# Binding a DUF5615 domain protein: an arginine-rich edge beside a small greasy patch

This site poses two chemical problems side by side. One part is crowded with arginines, which call for negative charge. Next to it is a patch of leucine, alanine, glycine and serine, which calls for close, mostly nonpolar contact, yet a lone aspartate at its border calls for positive charge. A binder has to serve all three within a small area.

The target is a bacterial DUF5615 domain-containing protein, and the binder is a 91-residue helical minibinder. Every structure and binding effect described here is computed, not measured, and may be mistaken.

Target sequence: MKILIDMNLSPDWVAVFGRYNITAVHWSTVGDTREKDSVIMEWARTNGYIVFTHDLDFGSLLAATGANTPSVIQVRTQDILPSSIENIVISALNQFESSLFSGALLTVDKAQSRVRILPIKRG

Starting binder sequence: MSIEEKKKRIVELFDRVMDVMTDPEDDDEDMLARLRYEIKKGKLTAAKAREIYDTLKGYYDRVPGHSPEMIRLFEELFRVLRELIEALAAQ

Predicted starting complex, target first:
């Protein structure tokens, strides 16, 4: 499992995922910090990364395009500090690991996590 | 507010609506995500903004039992969308 951390989440997540033997990179070490979401998504797809983000932009892109990959994990908790949500995030990754490998949009919230299998059908 | 400021406000309201939803139907969540994309990233005309408004109104009217917070969010969303439609039509 390889995770690409979006600019809206802390680079400290790299070390957090490392403690669970999960490879992660923060986008700030990969490309232009002002890069378009579509370019970030294509990079993640091509290099076999799951996108980890705090906003709904990548999920909306998946819904609009009907793409099969990359998988996206969108965190929708009020507190996004790794120290606050580490356990919820890791639990969700473990629960939905096979879906994330095959193509999924995972929404992580304090109450529970939700998963949509990709592709999201166009209306 | 400018057209771009109206779009930004509408996207913020979409995000609040999507966070407040409980156990949404897959098709409804997918529809909201697509409409959000069209506002933020799509080529937006007055006609397209009107279509988005009508789709949201259809959803709002057919889903029963909106919470007070959801009612307030949708009322503001419709208000800003009407303003956006008028601004786009005036270009």
């Amino acid at each position: 499992m390889k995770i690409l951390i979006d600019m809206n989440l802390s680079p400290d997540w790299v070390a957090v995922f490392g403690r669970y033997n999960i490879t992660a990179v923060h986008w700030s070490t990969v490309g232009d910090t002002r890069e378009k979401d579509s370019v970030i998504m294509e990079w993640a797809r091509t290099n076999g990364y799951i996108v980890f983000t705090h906003d709904l932009d990548f999920g909306s892109l998946l819904a609009a395009t009907g793409a099969n990959t990359p998988s996206v994990i969108q965190v929708r908790t009020q507190d996004i500090l790794p120290s606050s949500i580490e356990n919820i995030v890791i639990s969700a990754l473990n629960q939905f690991e096979s879906s994330l490998f095959s193509g999924a949009l995972l929404t992580v919230d304090k109450a529970q996590s939700r998963v949509r299998i990709l592709p999201i059908k166009r209306g | 507010m400018s057209i771009e400021e109206k779009k930004k406000r509408i996207v913020e309201l979409f995000d609040r609506v999507m966070d407040v939803m409980t156990d949404p139907e897959d098709d409804d969540e997918d529809m909201l995500a697509r409409l959000r994309y069209e506002i933020k990233k799509g080529k937006l005309t007055a006609a397209k903004a009107r279509e988005i408004y009508d789709t949201l109104k259809g959803y709002y009217d057919r889903v029963p039992g909106h919470s007070p917070e959801m009612i307030r969010l949708f009322e503001e969303l419709f208000r800003v969308l009407r303003e956006l439609i008028e601004a786009l039509a005036a270009q």

In the starting model, the binder's first two helices make the contacts. Binder Asp15 and Met18 rest against target Leu56, and binder Asp19 pairs with target Arg76. On helix 2, acidic residues face target Arg114 and Arg116, while Arg34, Arg36, Tyr37 and Lys40 cover the stretch from target Leu56 to Ala64 and reach the loop at Lys121 and Arg122. Each mutant below is compared with the running best at that point.

## 1. D26S

D26S — predicted call: better. The change is kept, and this mutant becomes the running best. Position 26 is on helix 2, facing target Arg116. Asp26 forms a salt bridge with that arginine, along with a backbone hydrogen bond and side-chain contact. Ser26 keeps only the contact. Losing a salt bridge without a penalty is surprising. One possible reason is that binder Asp30 also pairs with Arg116, leaving the second negative charge dispensable.

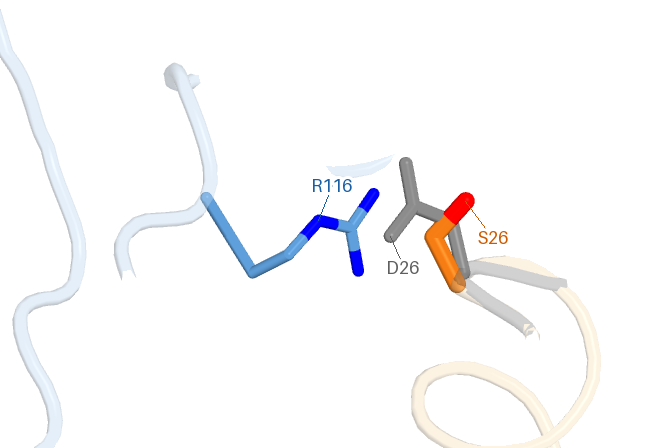
Close-up of D26S, with the old side chain in gray, the new one in orange and target Arg116 in blue. Here and below, any dashes link polar atoms that lie close in one sampled model; the text follows the consensus of the predictions, so the two can differ.

## 2. R36F

Predicted affinity class for R36F: severely compromised. The running best stays as it is. Arg36, on helix 2, does two jobs: it lies against target Leu56 and Asp57, and its positive charge pairs with Asp57. With Phe36, the model no longer settles on a dependable placement, so the new contacts can't be read. Phenylalanine is greasy enough for Leu56 but has no charge to offer Asp57, which probably accounts for much of the loss.

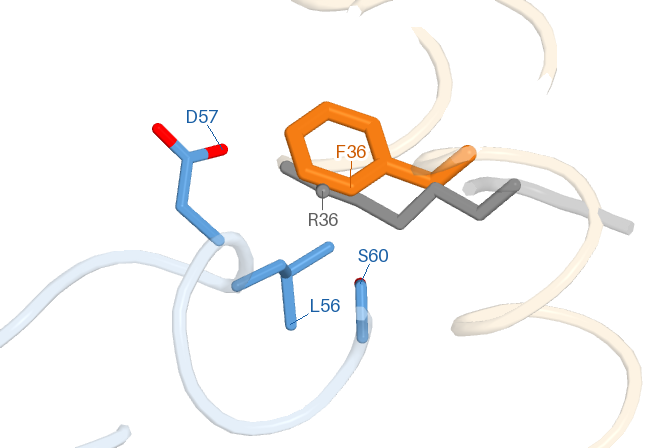
Close-up of R36F beside target Leu56, Asp57 and Ser60.

## 3. Y37T

Y37T binding outlook, as modelled: strongly negative. The change is dropped. Tyr37 sits on helix 2 over the small-residue patch, touching target Ser60, Leu61 and Ala64. No reliable placement emerges for the Thr37 mutant. Threonine is much smaller and lacks the aromatic ring, so it likely leaves this patch poorly covered.

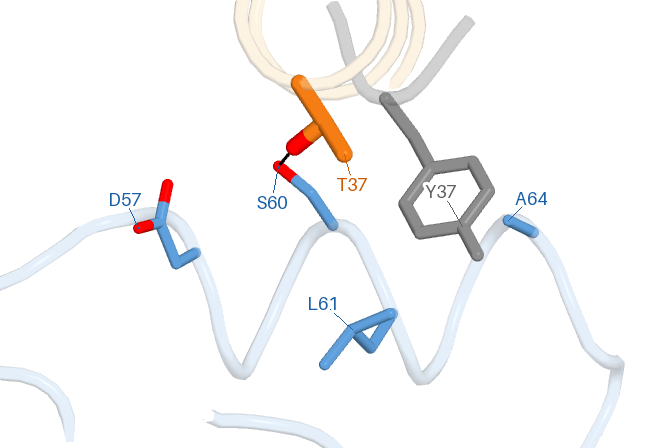
Close-up of Y37T with target Asp57, Ser60, Leu61 and Ala64.

## 4. E29Y

E29Y — predicted call: worse. The running best is unchanged. Glu29, on helix 2, forms a salt bridge with target Arg114. Tyr29 gives that up and only grazes target Leu56 and Gln74. Elsewhere, binder Pro24 moves into contact with Arg114, while binder Ser26 loses its contact with target Arg116. The likely cost is the missing negative charge, which a neutral aromatic ring does not replace.

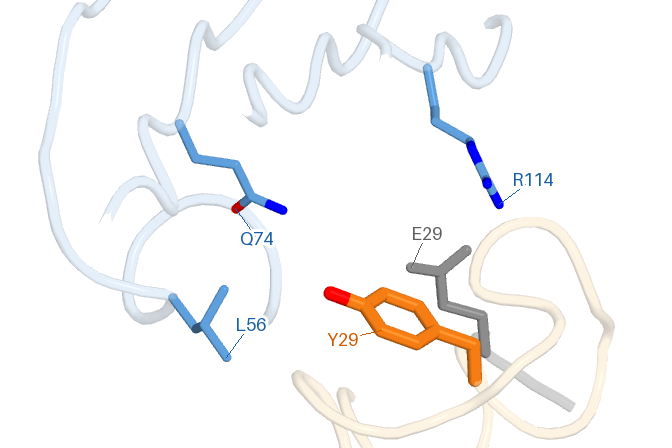
Close-up of E29Y with target Leu56, Gln74 and Arg114.

## 5. E29R

Predicted affinity class for E29R: severely compromised. Glu29 stays in the running best. This change at the same helix 2 position goes further than removing the charge: it reverses it. The glutamate's salt bridge with target Arg114 is replaced by a second arginine facing the first, and the modelled complex has no trustworthy arrangement. Repulsion between like charges is a reasonable inference, and it fits with the neutral Tyr29 being predicted to do less harm.

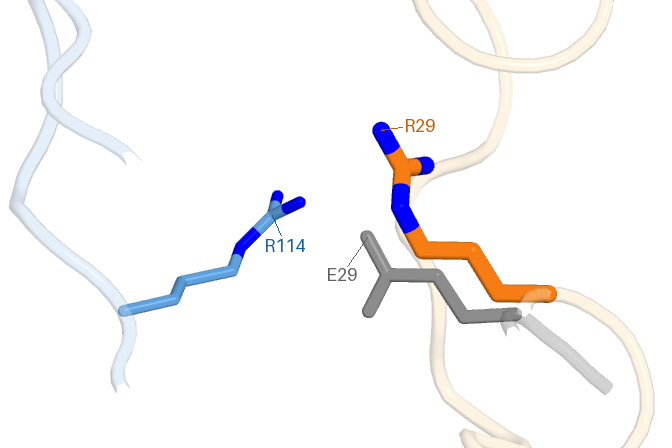
Close-up of E29R with target Arg114.

## 6. Y37H

Y37H binding outlook, as modelled: strongly negative. The change is not carried forward. Tyr37 again starts out against target Ser60, Leu61 and Ala64. Histidine keeps an aromatic ring, but a smaller and more polar one, and the model cannot place this mutant with any assurance. As with Thr37, the shortfall may be one of size and greasy surface, so having a ring is not enough by itself here.

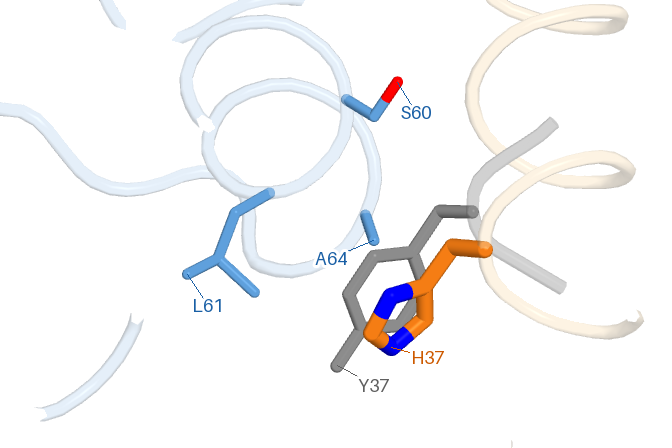
Close-up of Y37H with target Ser60, Leu61 and Ala64.

## 7. R34M

R34M — predicted call: much worse. Arg34 is retained. From helix 2, this arginine lies along target Ala63, Ala64 and Arg122, and its side chain hydrogen-bonds to the backbone of target Lys121. The Met34 mutant yields no dependable pose. Methionine is long and flexible enough to touch the alanines, but it cannot supply an equivalent hydrogen bond, and that is the probable weakness.

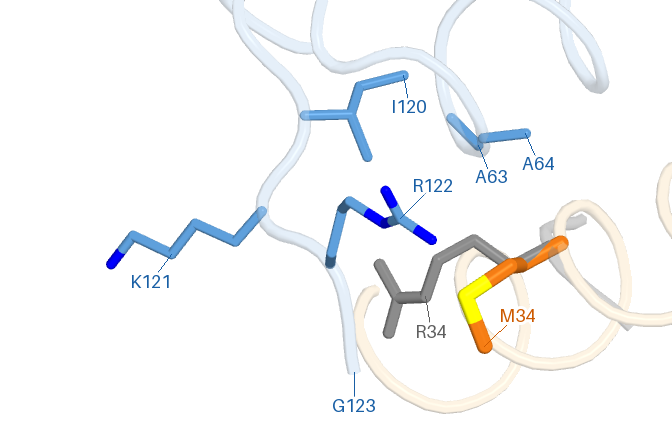
Close-up of R34M with target Ala63, Ala64, Ile120, Lys121, Arg122 and Gly123.

## 8. A33S

Predicted affinity class for A33S: compromised. The running best keeps Ala33. This helix 2 residue meets target Ser60 through a hydrogen bond from its own backbone, and Ser33 preserves exactly that bond. The listed contacts therefore don't explain the decline. A tentative reading is that the added hydroxyl brings polarity to a mostly nonpolar spot without gaining a partner.

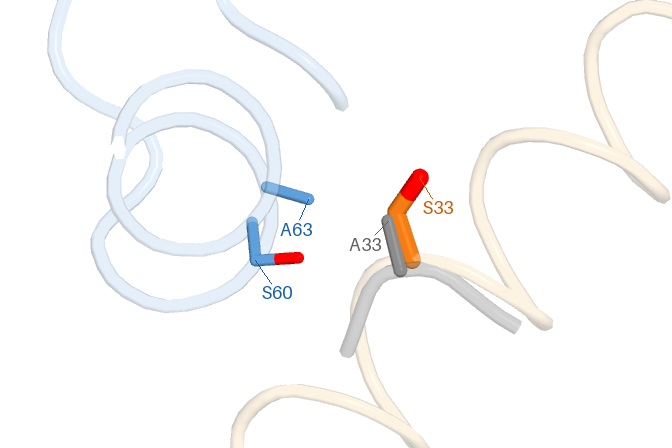
Close-up of A33S with target Ser60 and Ala63.

## 9. A33L

A33L binding outlook, as modelled: strongly positive. The change is kept, so the running best now carries D26S and A33L. Leu33 retains the backbone hydrogen bond to target Ser60, and its side chain adds contact with target Gly59, Ser60 and Ala63. Binder Arg36 also gains a hydrogen bond to Ser60. The larger nonpolar side chain probably fills space that alanine leaves open, in keeping with the small, mostly nonpolar surface opposite.

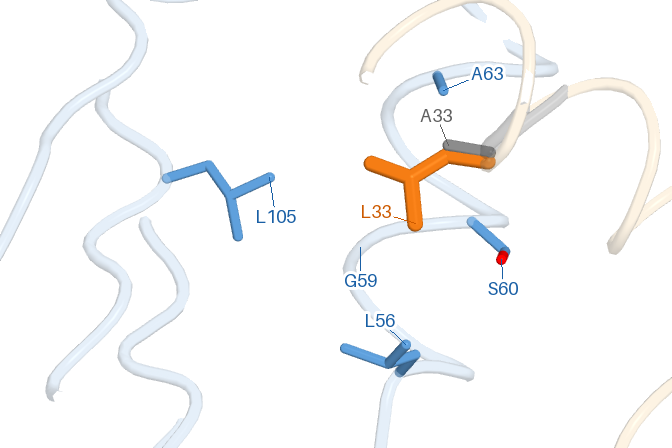
Close-up of A33L with target Leu56, Gly59, Ser60, Ala63 and Leu105.

## 10. Y37H

Y37H — predicted call: worse. Tyr37 remains in the running best. This is the same change as in trial 6, now made beside Leu33. This time the model does place the histidine, which touches target Ser60 and Ala64 but loses the tyrosine's contact with target Leu61. The drop is also smaller than before. Leu33 may help hold the complex together, but the smaller, more polar ring still appears to cover less of the patch.

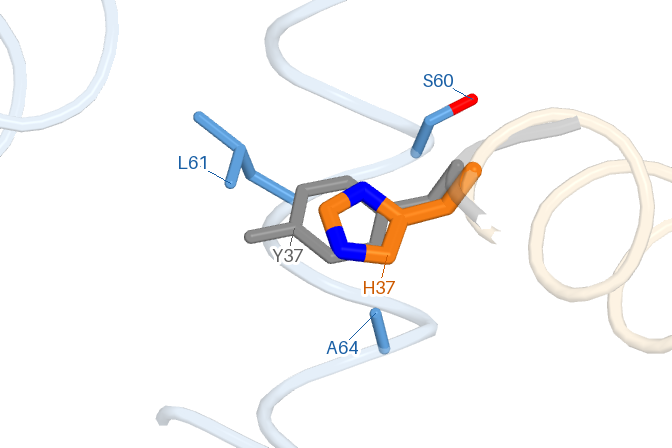
Close-up of Y37H, made alongside Leu33, with target Ser60, Leu61 and Ala64.

## 11. D19Q

Predicted affinity class for D19Q: severely compromised. Asp19 stays. It sits on helix 1 and forms a salt bridge with target Arg76. Gln19 is similar in its polarity but uncharged, and it makes only marginal contact with the same arginine. The lost charge pairing is the likeliest reason, and it suggests that polarity alone is a poor substitute at this position.

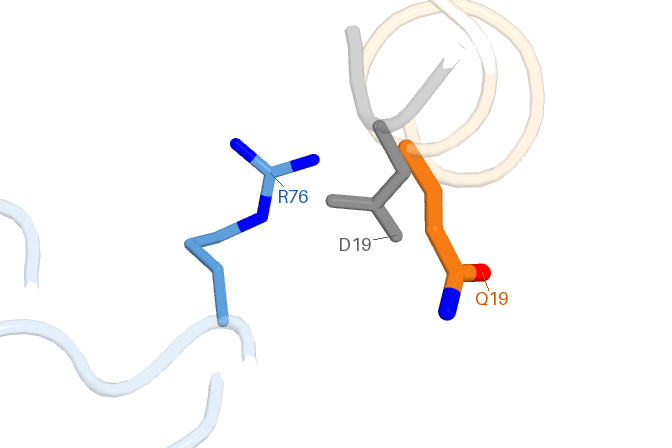
Close-up of D19Q with target Arg76.

## 12. M18F

M18F binding outlook, as modelled: positive. The change is kept, and the running best now combines D26S, A33L and M18F. Met18, on helix 1, rests on target Leu56, and Phe18 does the same. Around it, binder Leu33 picks up contact with Leu56, while binder Arg36 loses its hydrogen bond to target Ser60. A broad aromatic ring plausibly suits the exposed leucine better than methionine's slim chain does.

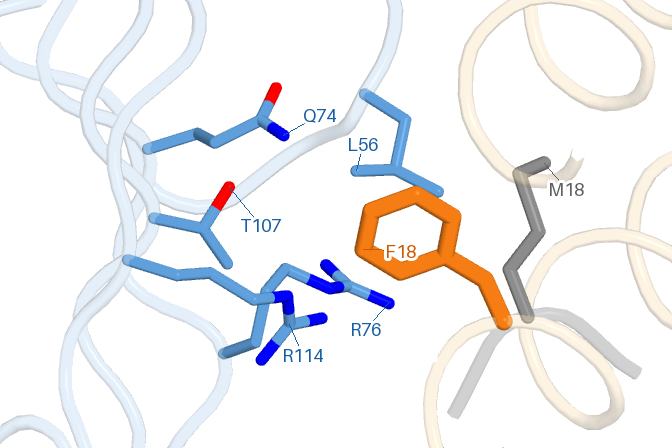
Close-up of M18F with target Leu56, Gln74, Arg76, Thr107 and Arg114.

## 13. K48L

K48L — predicted call: much worse. Lys48 is kept. It lies on helix 3 and has no steady contact with the target, and neither does Leu48. The differences show up elsewhere: binder Glu29 no longer lies against target Arg114, binder Leu33 loses target Leu56, and binder Lys40 loses its salt bridge with target Asp57, while binder Arg36 regains a hydrogen bond to target Ser60. These shifts accompany the decline, but they don't show why a residue away from the interface would cause it.

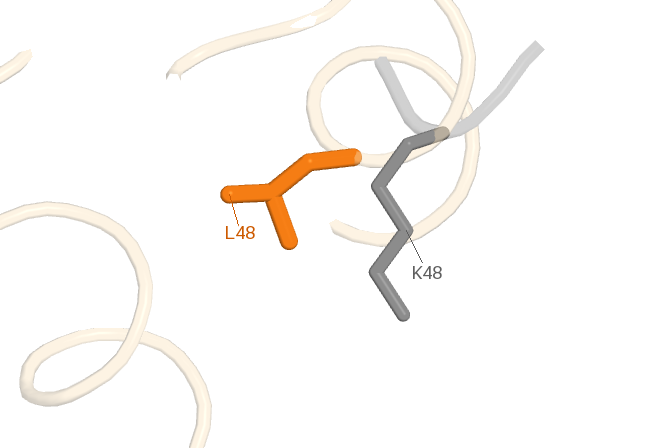
Close-up of K48L, with the old binder laid onto the new pose; no target residue is close enough to be drawn.

## 14. L33A

Predicted affinity class for L33A: severely compromised. Leu33 stays in place. This change restores the original residue, now in the presence of Phe18. In the running best, Leu33 covers target Leu56, Gly59 and Ser60 and keeps its backbone hydrogen bond to Ser60. With Ala33, the model finds no convincing placement. The loss of nonpolar bulk is the natural inference, and it mirrors the gain predicted when leucine first replaced alanine.

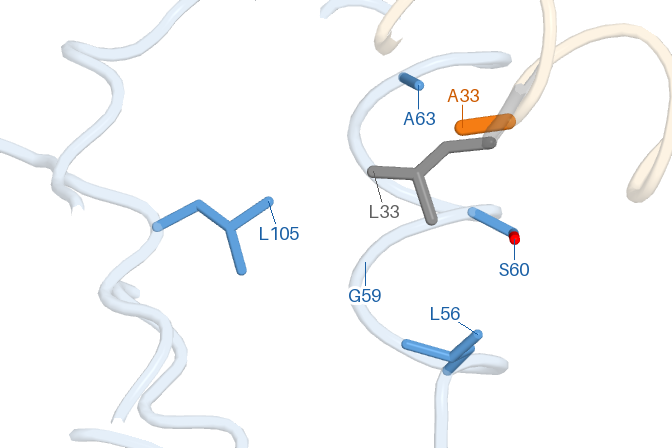
Close-up of L33A with target Leu56, Gly59, Ser60, Ala63 and Leu105.

## 15. G58R

G58R binding outlook, as modelled: neutral. The running best keeps Gly58. This helix 3 position has no steady contact with the target, and the long, charged Arg58 doesn't create one. Distance from the interface is probably why so large a change in size and charge has so little predicted effect.

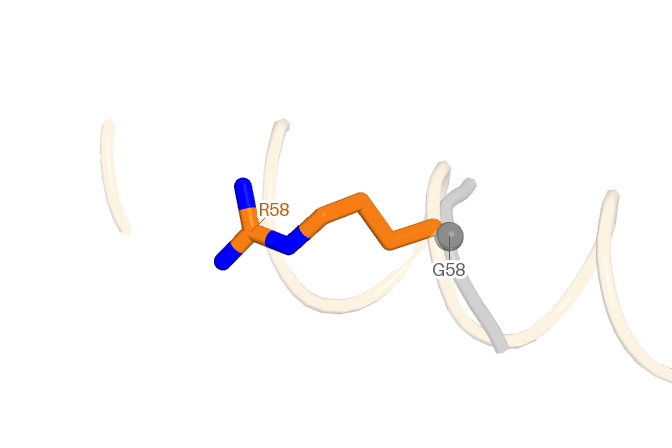
Close-up of G58R; no target residue is close enough to be drawn.

## 16. A47E

A47E — predicted call: no real difference. Ala47 is retained. It too is on helix 3, and neither the alanine nor the glutamate holds a steady contact with the target. The new negative charge seems to lie too far from the target's arginines to matter.

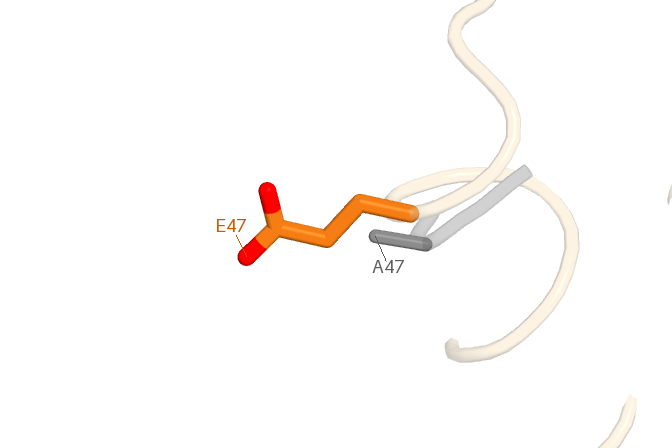
Close-up of A47E; no target residue is close enough to be drawn.

## The final design

The overall best is the mutant from trial 12, which carries D26S + A33L + M18F. It is predicted to bind far better than the starting design, and its modelled interface is well defined.

Final binder sequence: MSIEEKKKRIVELFDRVFDVMTDPESDDEDMLLRLRYEIKKGKLTAAKAREIYDTLKGYYDRVPGHSPEMIRLFEELFRVLRELIEALAAQ

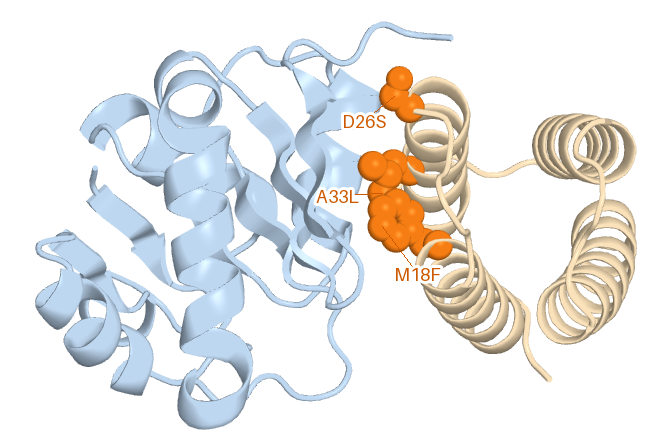
The whole final complex, with the target in pale blue, the binder in pale orange, and the side chains that differ from the start as orange spheres.

## What this target wants from a binder

The predictions favor a helix 2 that meets the small-residue patch with nonpolar bulk. Position 33 shows this most clearly: leucine outperforms alanine in both directions of the swap, and serine falls short even with the backbone hydrogen bond intact. Position 37 favors tyrosine, since threonine and histidine both lose, though histidine loses less once Leu33 is present. On helix 1, phenylalanine is favored over methionine at position 18, against target Leu56.

Charge needs to be matched site by site. Glu29 suits target Arg114, and a positive charge there looks worse than none. Asp19 suits target Arg76, and glutamine does not replace it. Arg36 suits target Asp57 and Leu56 together, while Arg34 serves the loop at target Lys121 and Arg122. Each of these two arginines has been tested against only one alternative. More charge is not always better, however: at position 26, serine is favored over aspartate despite the lost salt bridge. Asp15, Asp30 and Lys40 also make contacts in the final model, but no change at those positions has been tried.

What to avoid is trading a paired charge for a neutral side chain at positions 19, 29 or 36, placing arginine opposite Arg114, or shrinking the side chains at 33 and 37. Away from the interface, positions 47 and 58 tolerate the changes tried, but Lys48 is a caution: a residue without steady target contact can still matter in the predictions, for reasons the contacts leave open.